# Editing a minibinder against a GIY-YIG domain-containing protein

The surface this binder covers is a proline-rich, largely hydrophobic helical stretch, flanked by arginines and lying beside loops and strands that carry charged and aromatic side chains. It belongs to a GIY-YIG domain-containing protein from Actinomycetes. None of the binders here has been made or assayed, so all structures and outcomes are computed.

Target sequence: MSGIRPGARTPKDAAPPPGPILRPPHVPLLARALGGYCSSDPYWSQVDTVEAFAPGLYLVVDAHGRIVWLGMAAGEQGVTGRIRKHLLEPWKLAHFHRVWVASAYDQISRPALEAAEGWAADALDLRTRMPYRTWPPSTDWLSLIGRQPVA

Starting binder, 88 residues: MDKKLKKLINDIVDMAHEDVKDFIKINPAELSDKKFIETFKNYVLQFAERRLDDFSFEEGISTEEYKEDFLKDLKKILDKLFKKYLKQ

The binder's first helix lies against target R23, P24 and P25, and the following loop reaches target R32. Its second helix runs across target P24, V27 and P28 toward R98 and W100. Each design is compared with the parent sequence, meaning the best one so far.

## Design 1: A29P

As a result of A29P, much of the predicted affinity is lost. Binder A29 sits in the loop and has no steady target contact, yet the proline variant cannot be placed reliably. Contacts do not explain this, though proline may restrict a turn that positions the helices.

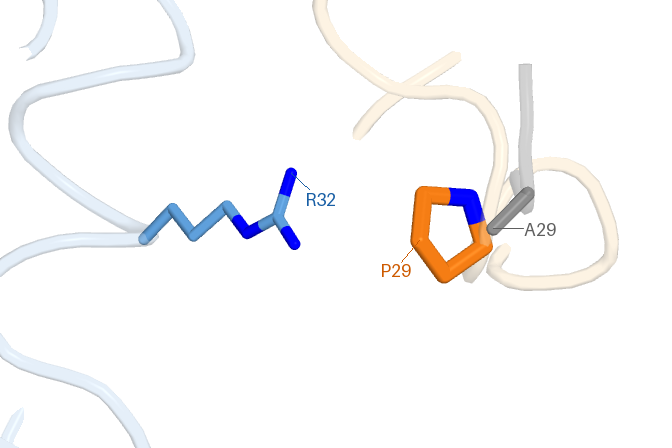
A29P near target R32, with the old side chain gray, the new one orange and target residues blue. Only one of the repeated predictions is pictured each time, with dashes for its possible hydrogen bonds; some don't hold up in repeat predictions, and the text doesn't count them.

## Design 2: F23N

The predicted effect of F23N is far weaker engagement than the parent sequence achieves. Binder F23, in the first helix, rests on target P25, and with asparagine no convincing binding mode emerges. A small polar amide is probably a poor cover for the proline's nonpolar ring.

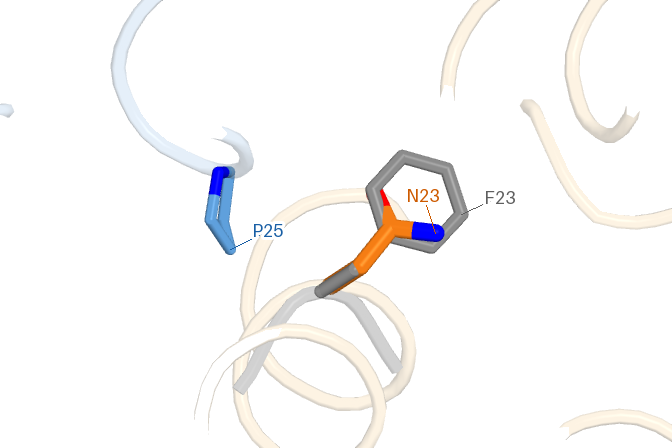
F23N beside target P25.

## Design 3: D19Y

If the binder acquires D19Y, the complex is expected to be far less stable. Binder D19, in the first helix, forms a salt bridge with target R23 and lies against P24 and P25. Tyrosine removes the charge and adds bulk, either of which could explain why the variant has no dependable placement.

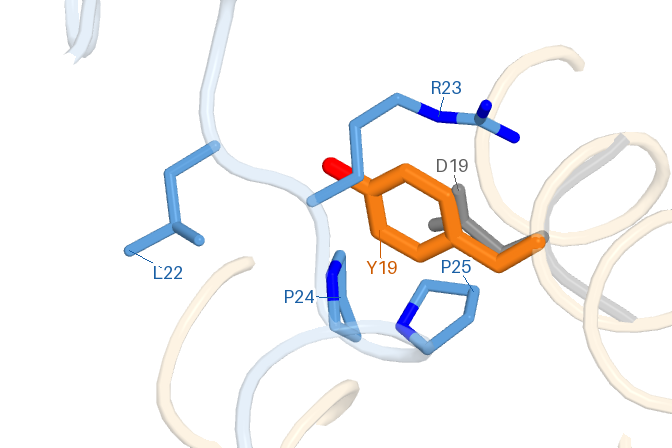
D19Y laid onto the earlier pose, with target L22, R23, P24 and P25.

## Design 4: F23I

With F23I in place, the target is predicted to be engaged far worse than by the parent sequence. Isoleucine keeps the position hydrophobic, but the docking becomes uncertain. Its branch next to the backbone may keep it from covering target P25 as phenylalanine does.

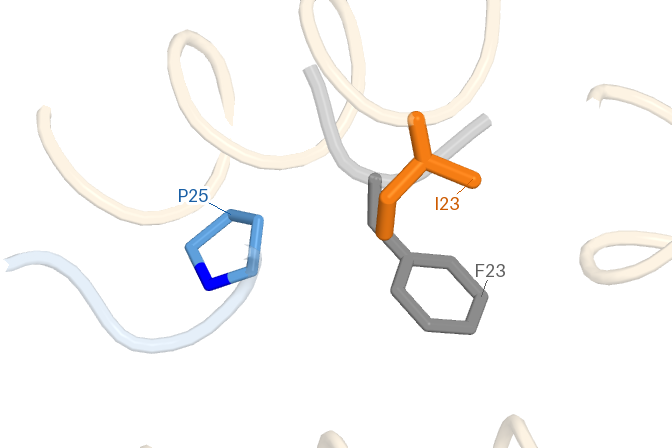
F23I laid onto the earlier pose, beside target P25.

## Design 5: T39E

Under T39E, the modelled interaction is strongly disfavoured. Binder T39, in the second helix, sits against target D41. Glutamate would bring a negative charge up to that aspartate, and repulsion is a plausible reason why no clear bound arrangement remains.

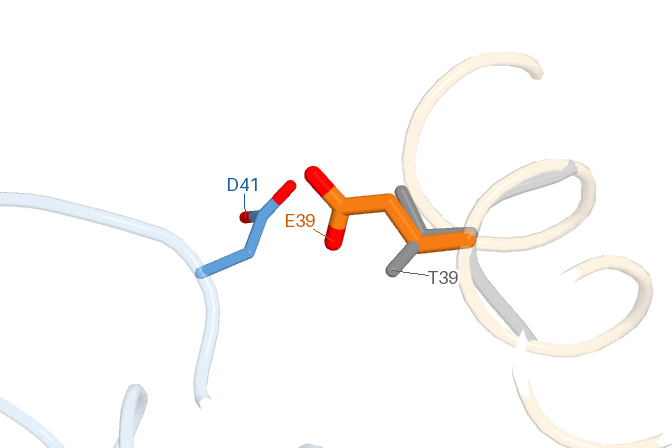
T39E superimposed on the earlier pose, with target D41.

## Design 6: D22Y

Variant D22Y shows a loss in predicted affinity. Binder D22, in the first helix, pairs with target R23 and touches P25. Tyrosine keeps P25 and reaches target H26, while binder E30 gains packing against target R32. These additions apparently do not repay the lost salt bridge.

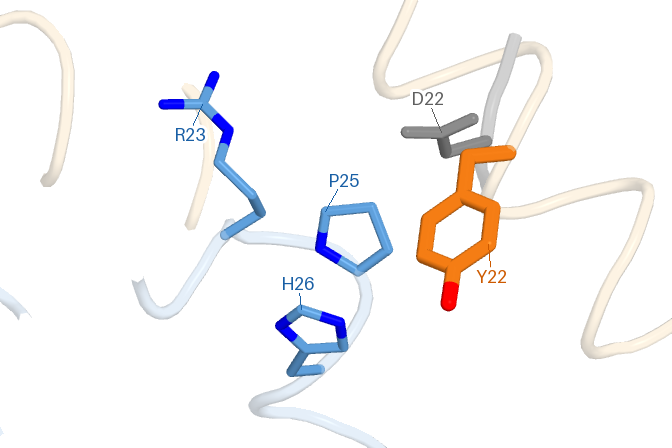
D22Y with target R23, P25 and H26.

## Design 7: V44W

As a result of V44W, computed affinity falls sharply. Binder V44, in the second helix, meets target P24 with a compact side chain. Tryptophan yields no trustworthy complex, probably because its large ring system cannot fit the same space.

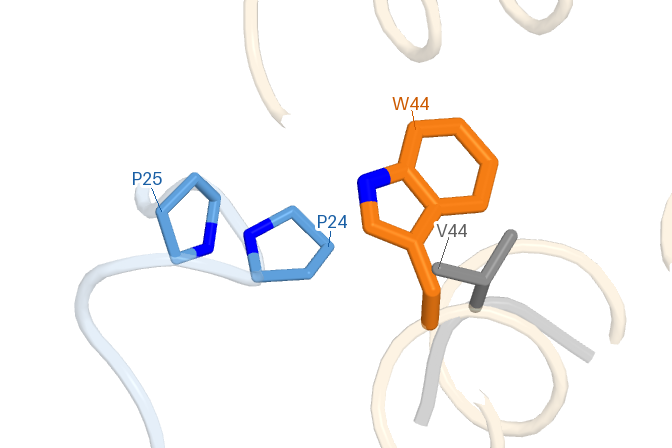
V44W beside target P24 and P25.

## Design 8: D19S

The modelled effect of D19S is greatly reduced engagement. Serine cannot reproduce the aspartate's salt bridge to target R23, and the binder's position becomes uncertain. Since small and large neutral replacements both fare badly, the missing charge is a likelier cause than size alone.

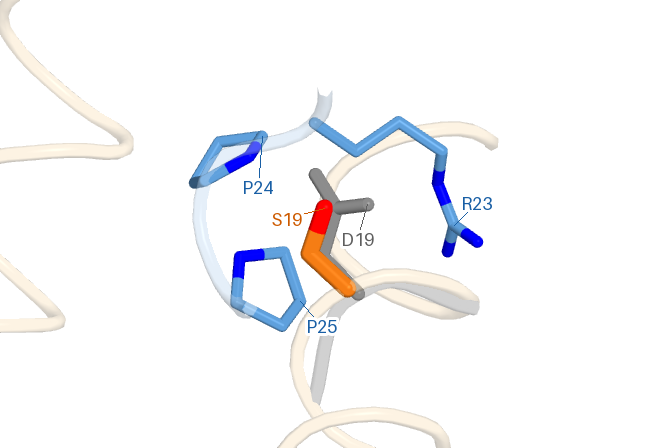
D19S laid onto the earlier pose, with target R23, P24 and P25.

## Design 9: Y43H

Assuming the binder takes Y43H, the predicted complex is much less stable. Binder Y43, in the second helix, contacts target P24, V27, P28 and W100 and hydrogen bonds to the backbone of P42. Histidine gives no reliable docking. Being shorter and more polar, it probably cannot supply both the packing and the reach.

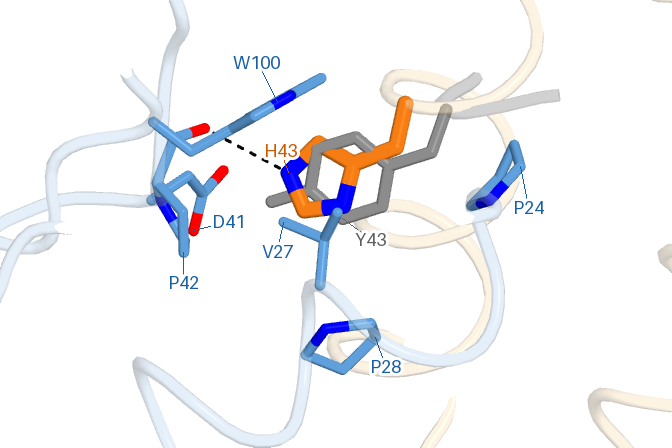
Y43H among target P24, V27, P28, D41, P42 and W100.

## Design 10: F47L

With F47L in place, modelled engagement is worse than for the parent sequence. Binder F47, in the second helix, nestles among target L22, R23, P24, V27 and W100. The leucine variant docks differently, with L47 against target T134 and P136, which suggests that the aromatic ring helps hold the binder at its original site.

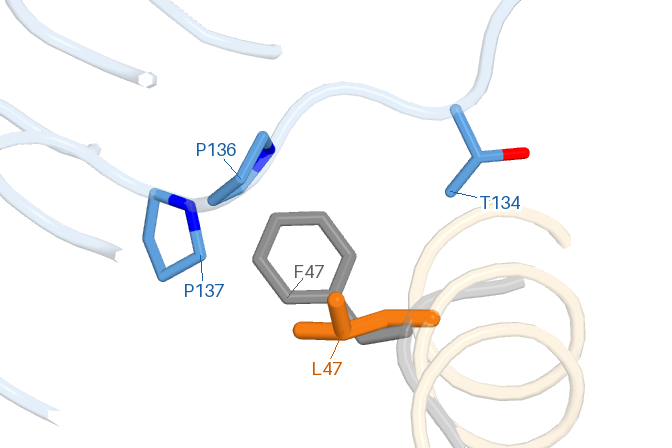
F47L with the old binder laid onto the new pose, near target T134, P136 and P137.

## Design 11: Y43D

Under Y43D, the interaction is predicted to be heavily disfavoured. Aspartate removes the ring that covers target V27, P28 and W100, and no credible complex results. It is probably too short to reach the target P42 backbone, and burying its charge would be costly.

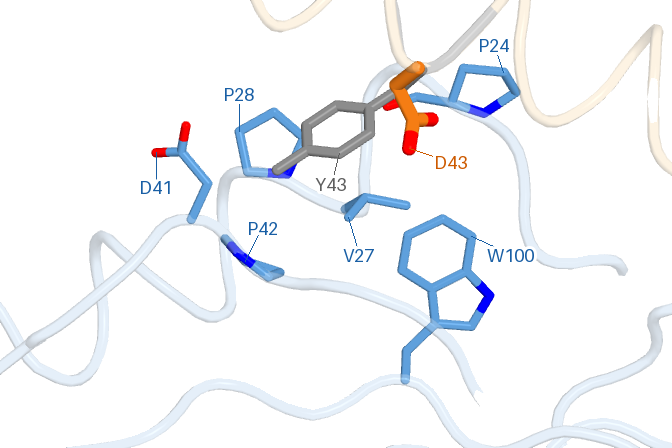
Y43D laid onto the earlier pose, with target P24, V27, P28, D41, P42 and W100.

## Design 12: R50W

Variant R50W shows a large gain in predicted affinity. Binder R50, in the second helix, holds its positive charge close to target R98. Tryptophan still lies against R98 and also reaches target W44 and W100, although binder Y43 loses its packing with target P24.

The gain plausibly combines relief of repulsion with new packing, since an indole ring suits both aromatic neighbours and arginine's flat charged group. R50W is carried forward in the parent sequence.

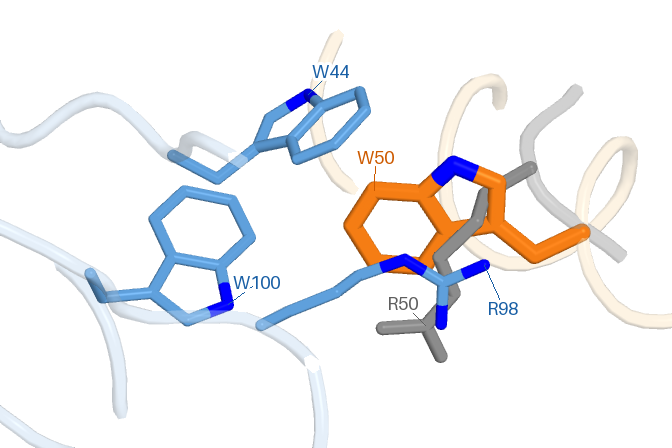
R50W with target W44, R98 and W100.

## Design 13: D19Y on the R50W background

As a result of D19Y, predicted affinity drops far below that of the new parent sequence. This time the tyrosine can be placed, and it keeps the contacts with target P24 and P25 while losing the salt bridge to R23. That strengthens the inference that charge matters here.

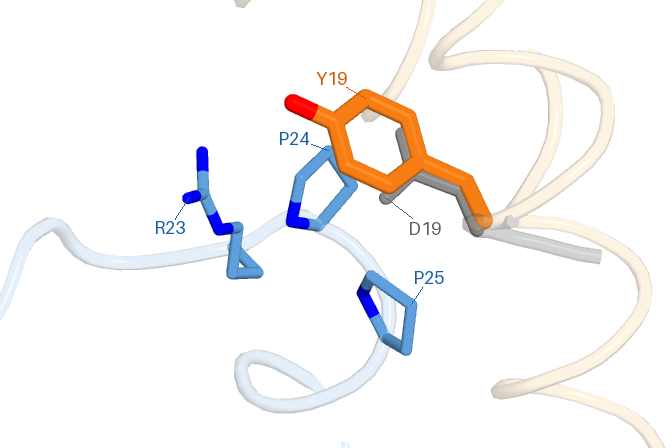
D19Y with target R23, P24 and P25.

## Design 14: N27G

The computed effect of N27G is a steep reduction in engagement. Binder N27, in the loop, hydrogen bonds to target R32 in the parent sequence, whereas glycine only grazes that arginine. Losing the bond and loosening the loop may both contribute.

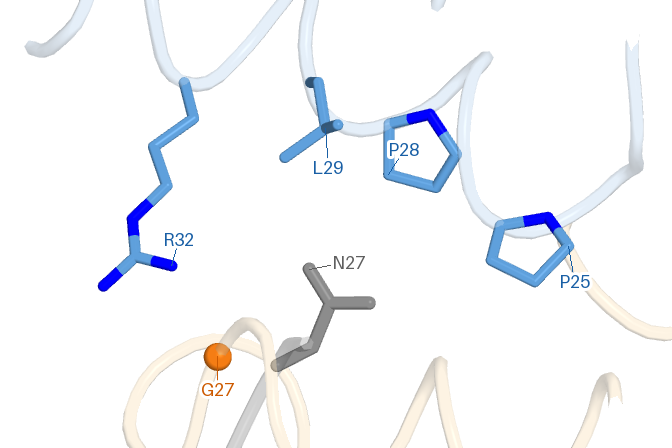
N27G near target P25, P28, L29 and R32.

## Design 15: N27F

If the binder acquires N27F, the complex is expected to be more stable. Phenylalanine gives up the hydrogen bond to target R32 and instead lies against target P28, L29 and R32, while binder I26 loses its packing with L29.

The hydrogen bond is therefore replaceable. Taken with the glycine result, this suggests that the position needs a side chain that engages the target, and that a ring suits this mostly nonpolar patch. N27F joins R50W in the parent sequence.

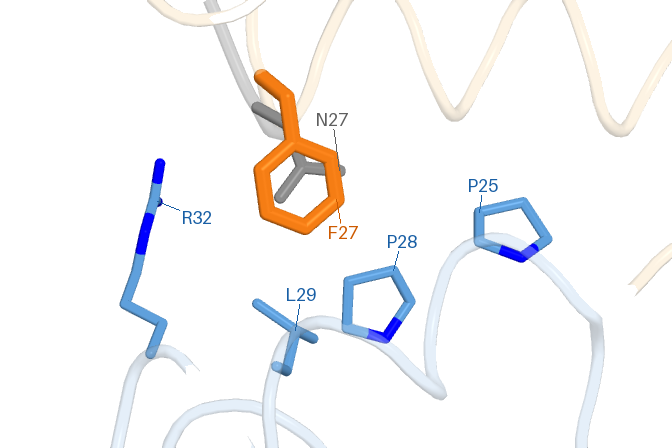
N27F near target P25, P28, L29 and R32.

## Design 16: I26A

With I26A in place, the target is predicted to be engaged about as well as by the parent sequence. Binder I26, at the end of the first helix, now only brushes target P25, L29 and R32, so trimming it probably costs little. A26 makes a backbone hydrogen bond to target R32 with no clear net benefit, and the edit is not kept.

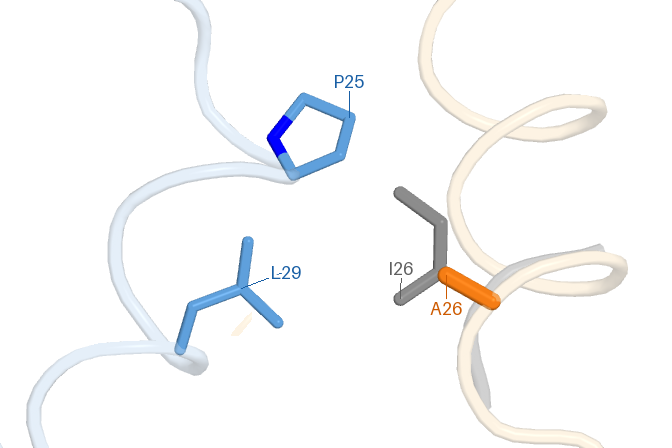
I26A beside target P25 and L29.

## Design 17: F47Y

Under F47Y, the modelled interaction is disfavoured. Tyrosine hydrogen bonds to the backbone of target L22 and keeps P24, but loses the packing against target L22, R23, V27 and W100. Binder I26 gains contact with target P25. Accommodating the hydroxyl seems to shift the ring, costing more than the new bond returns, so F47 stays.

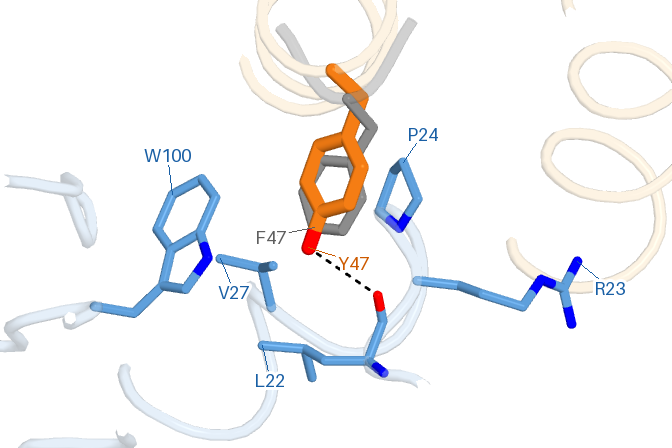
F47Y among target L22, R23, P24, V27 and W100.

## Design 18: F23L

Variant F23L shows essentially no change in predicted affinity and is not adopted. Leucine rests on target P25 just as phenylalanine does. Unlike asparagine it is nonpolar, and unlike isoleucine it branches farther from the backbone, which may explain the difference. Those edits are made on the starting binder, however, and the present parent sequence could simply be more forgiving.

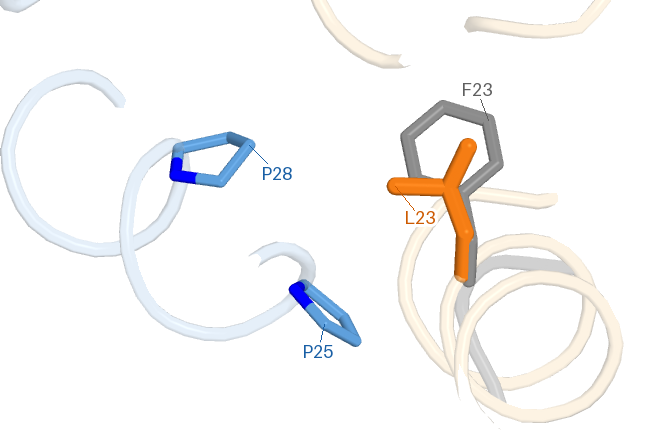
F23L beside target P25 and P28.

## The final design: N27F with R50W

The best binder overall is design 15, which carries N27F and R50W and is predicted to bind far better than the start.

Final sequence: MDKKLKKLINDIVDMAHEDVKDFIKIFPAELSDKKFIETFKNYVLQFAEWRLDDFSFEEGISTEEYKEDFLKDLKKILDKLFKKYLKQ

Its interface is modelled with confidence. It also shows hydrogen bonds from binder T39 to target D41 and from binder Q46 to target W44, plus a salt bridge from binder D54 to target R98. No design isolates what these contribute.

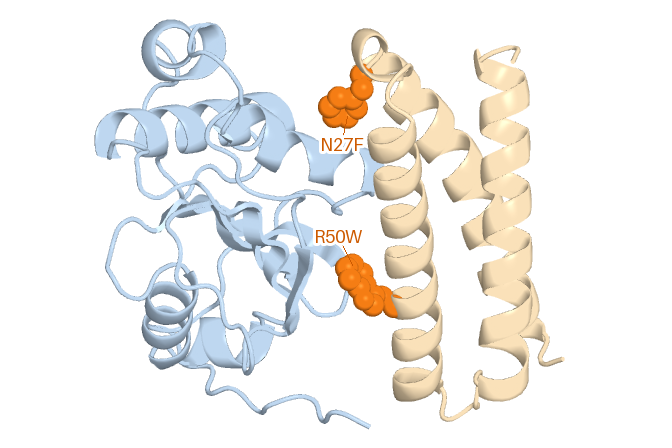
The whole final complex, with the target pale blue, the binder pale orange and the N27F and R50W side chains as orange spheres.

## What this target wants from a binder

The predictions favour a closely fitted hydrophobic centre. Binder Y43 and F47 cover the region around target V27 and W100, with tyrosine preferred at 43 and an unsubstituted phenyl ring at 47. Compact V44 suits target P24, while target P25 takes phenylalanine at binder position 23 or, in the final background, leucine.

Around that centre, the target's arginines call for different partners. Target R23 favours the acidic binder residues D19 and D22. Target R98 and R32 have nonpolar neighbours and favour aromatic rings at binder positions 50 and 27 respectively, while binder D54 and E30 supply salt bridges. Binder position 26 tolerates a smaller side chain.

The predictions argue against like charges facing target R98 or D41, removal of the acids beside target R23, short polar replacements at binder positions 23 and 43, and great bulk at binder position 44. In the binder's loop, they disfavour glycine at 27 and proline at 29.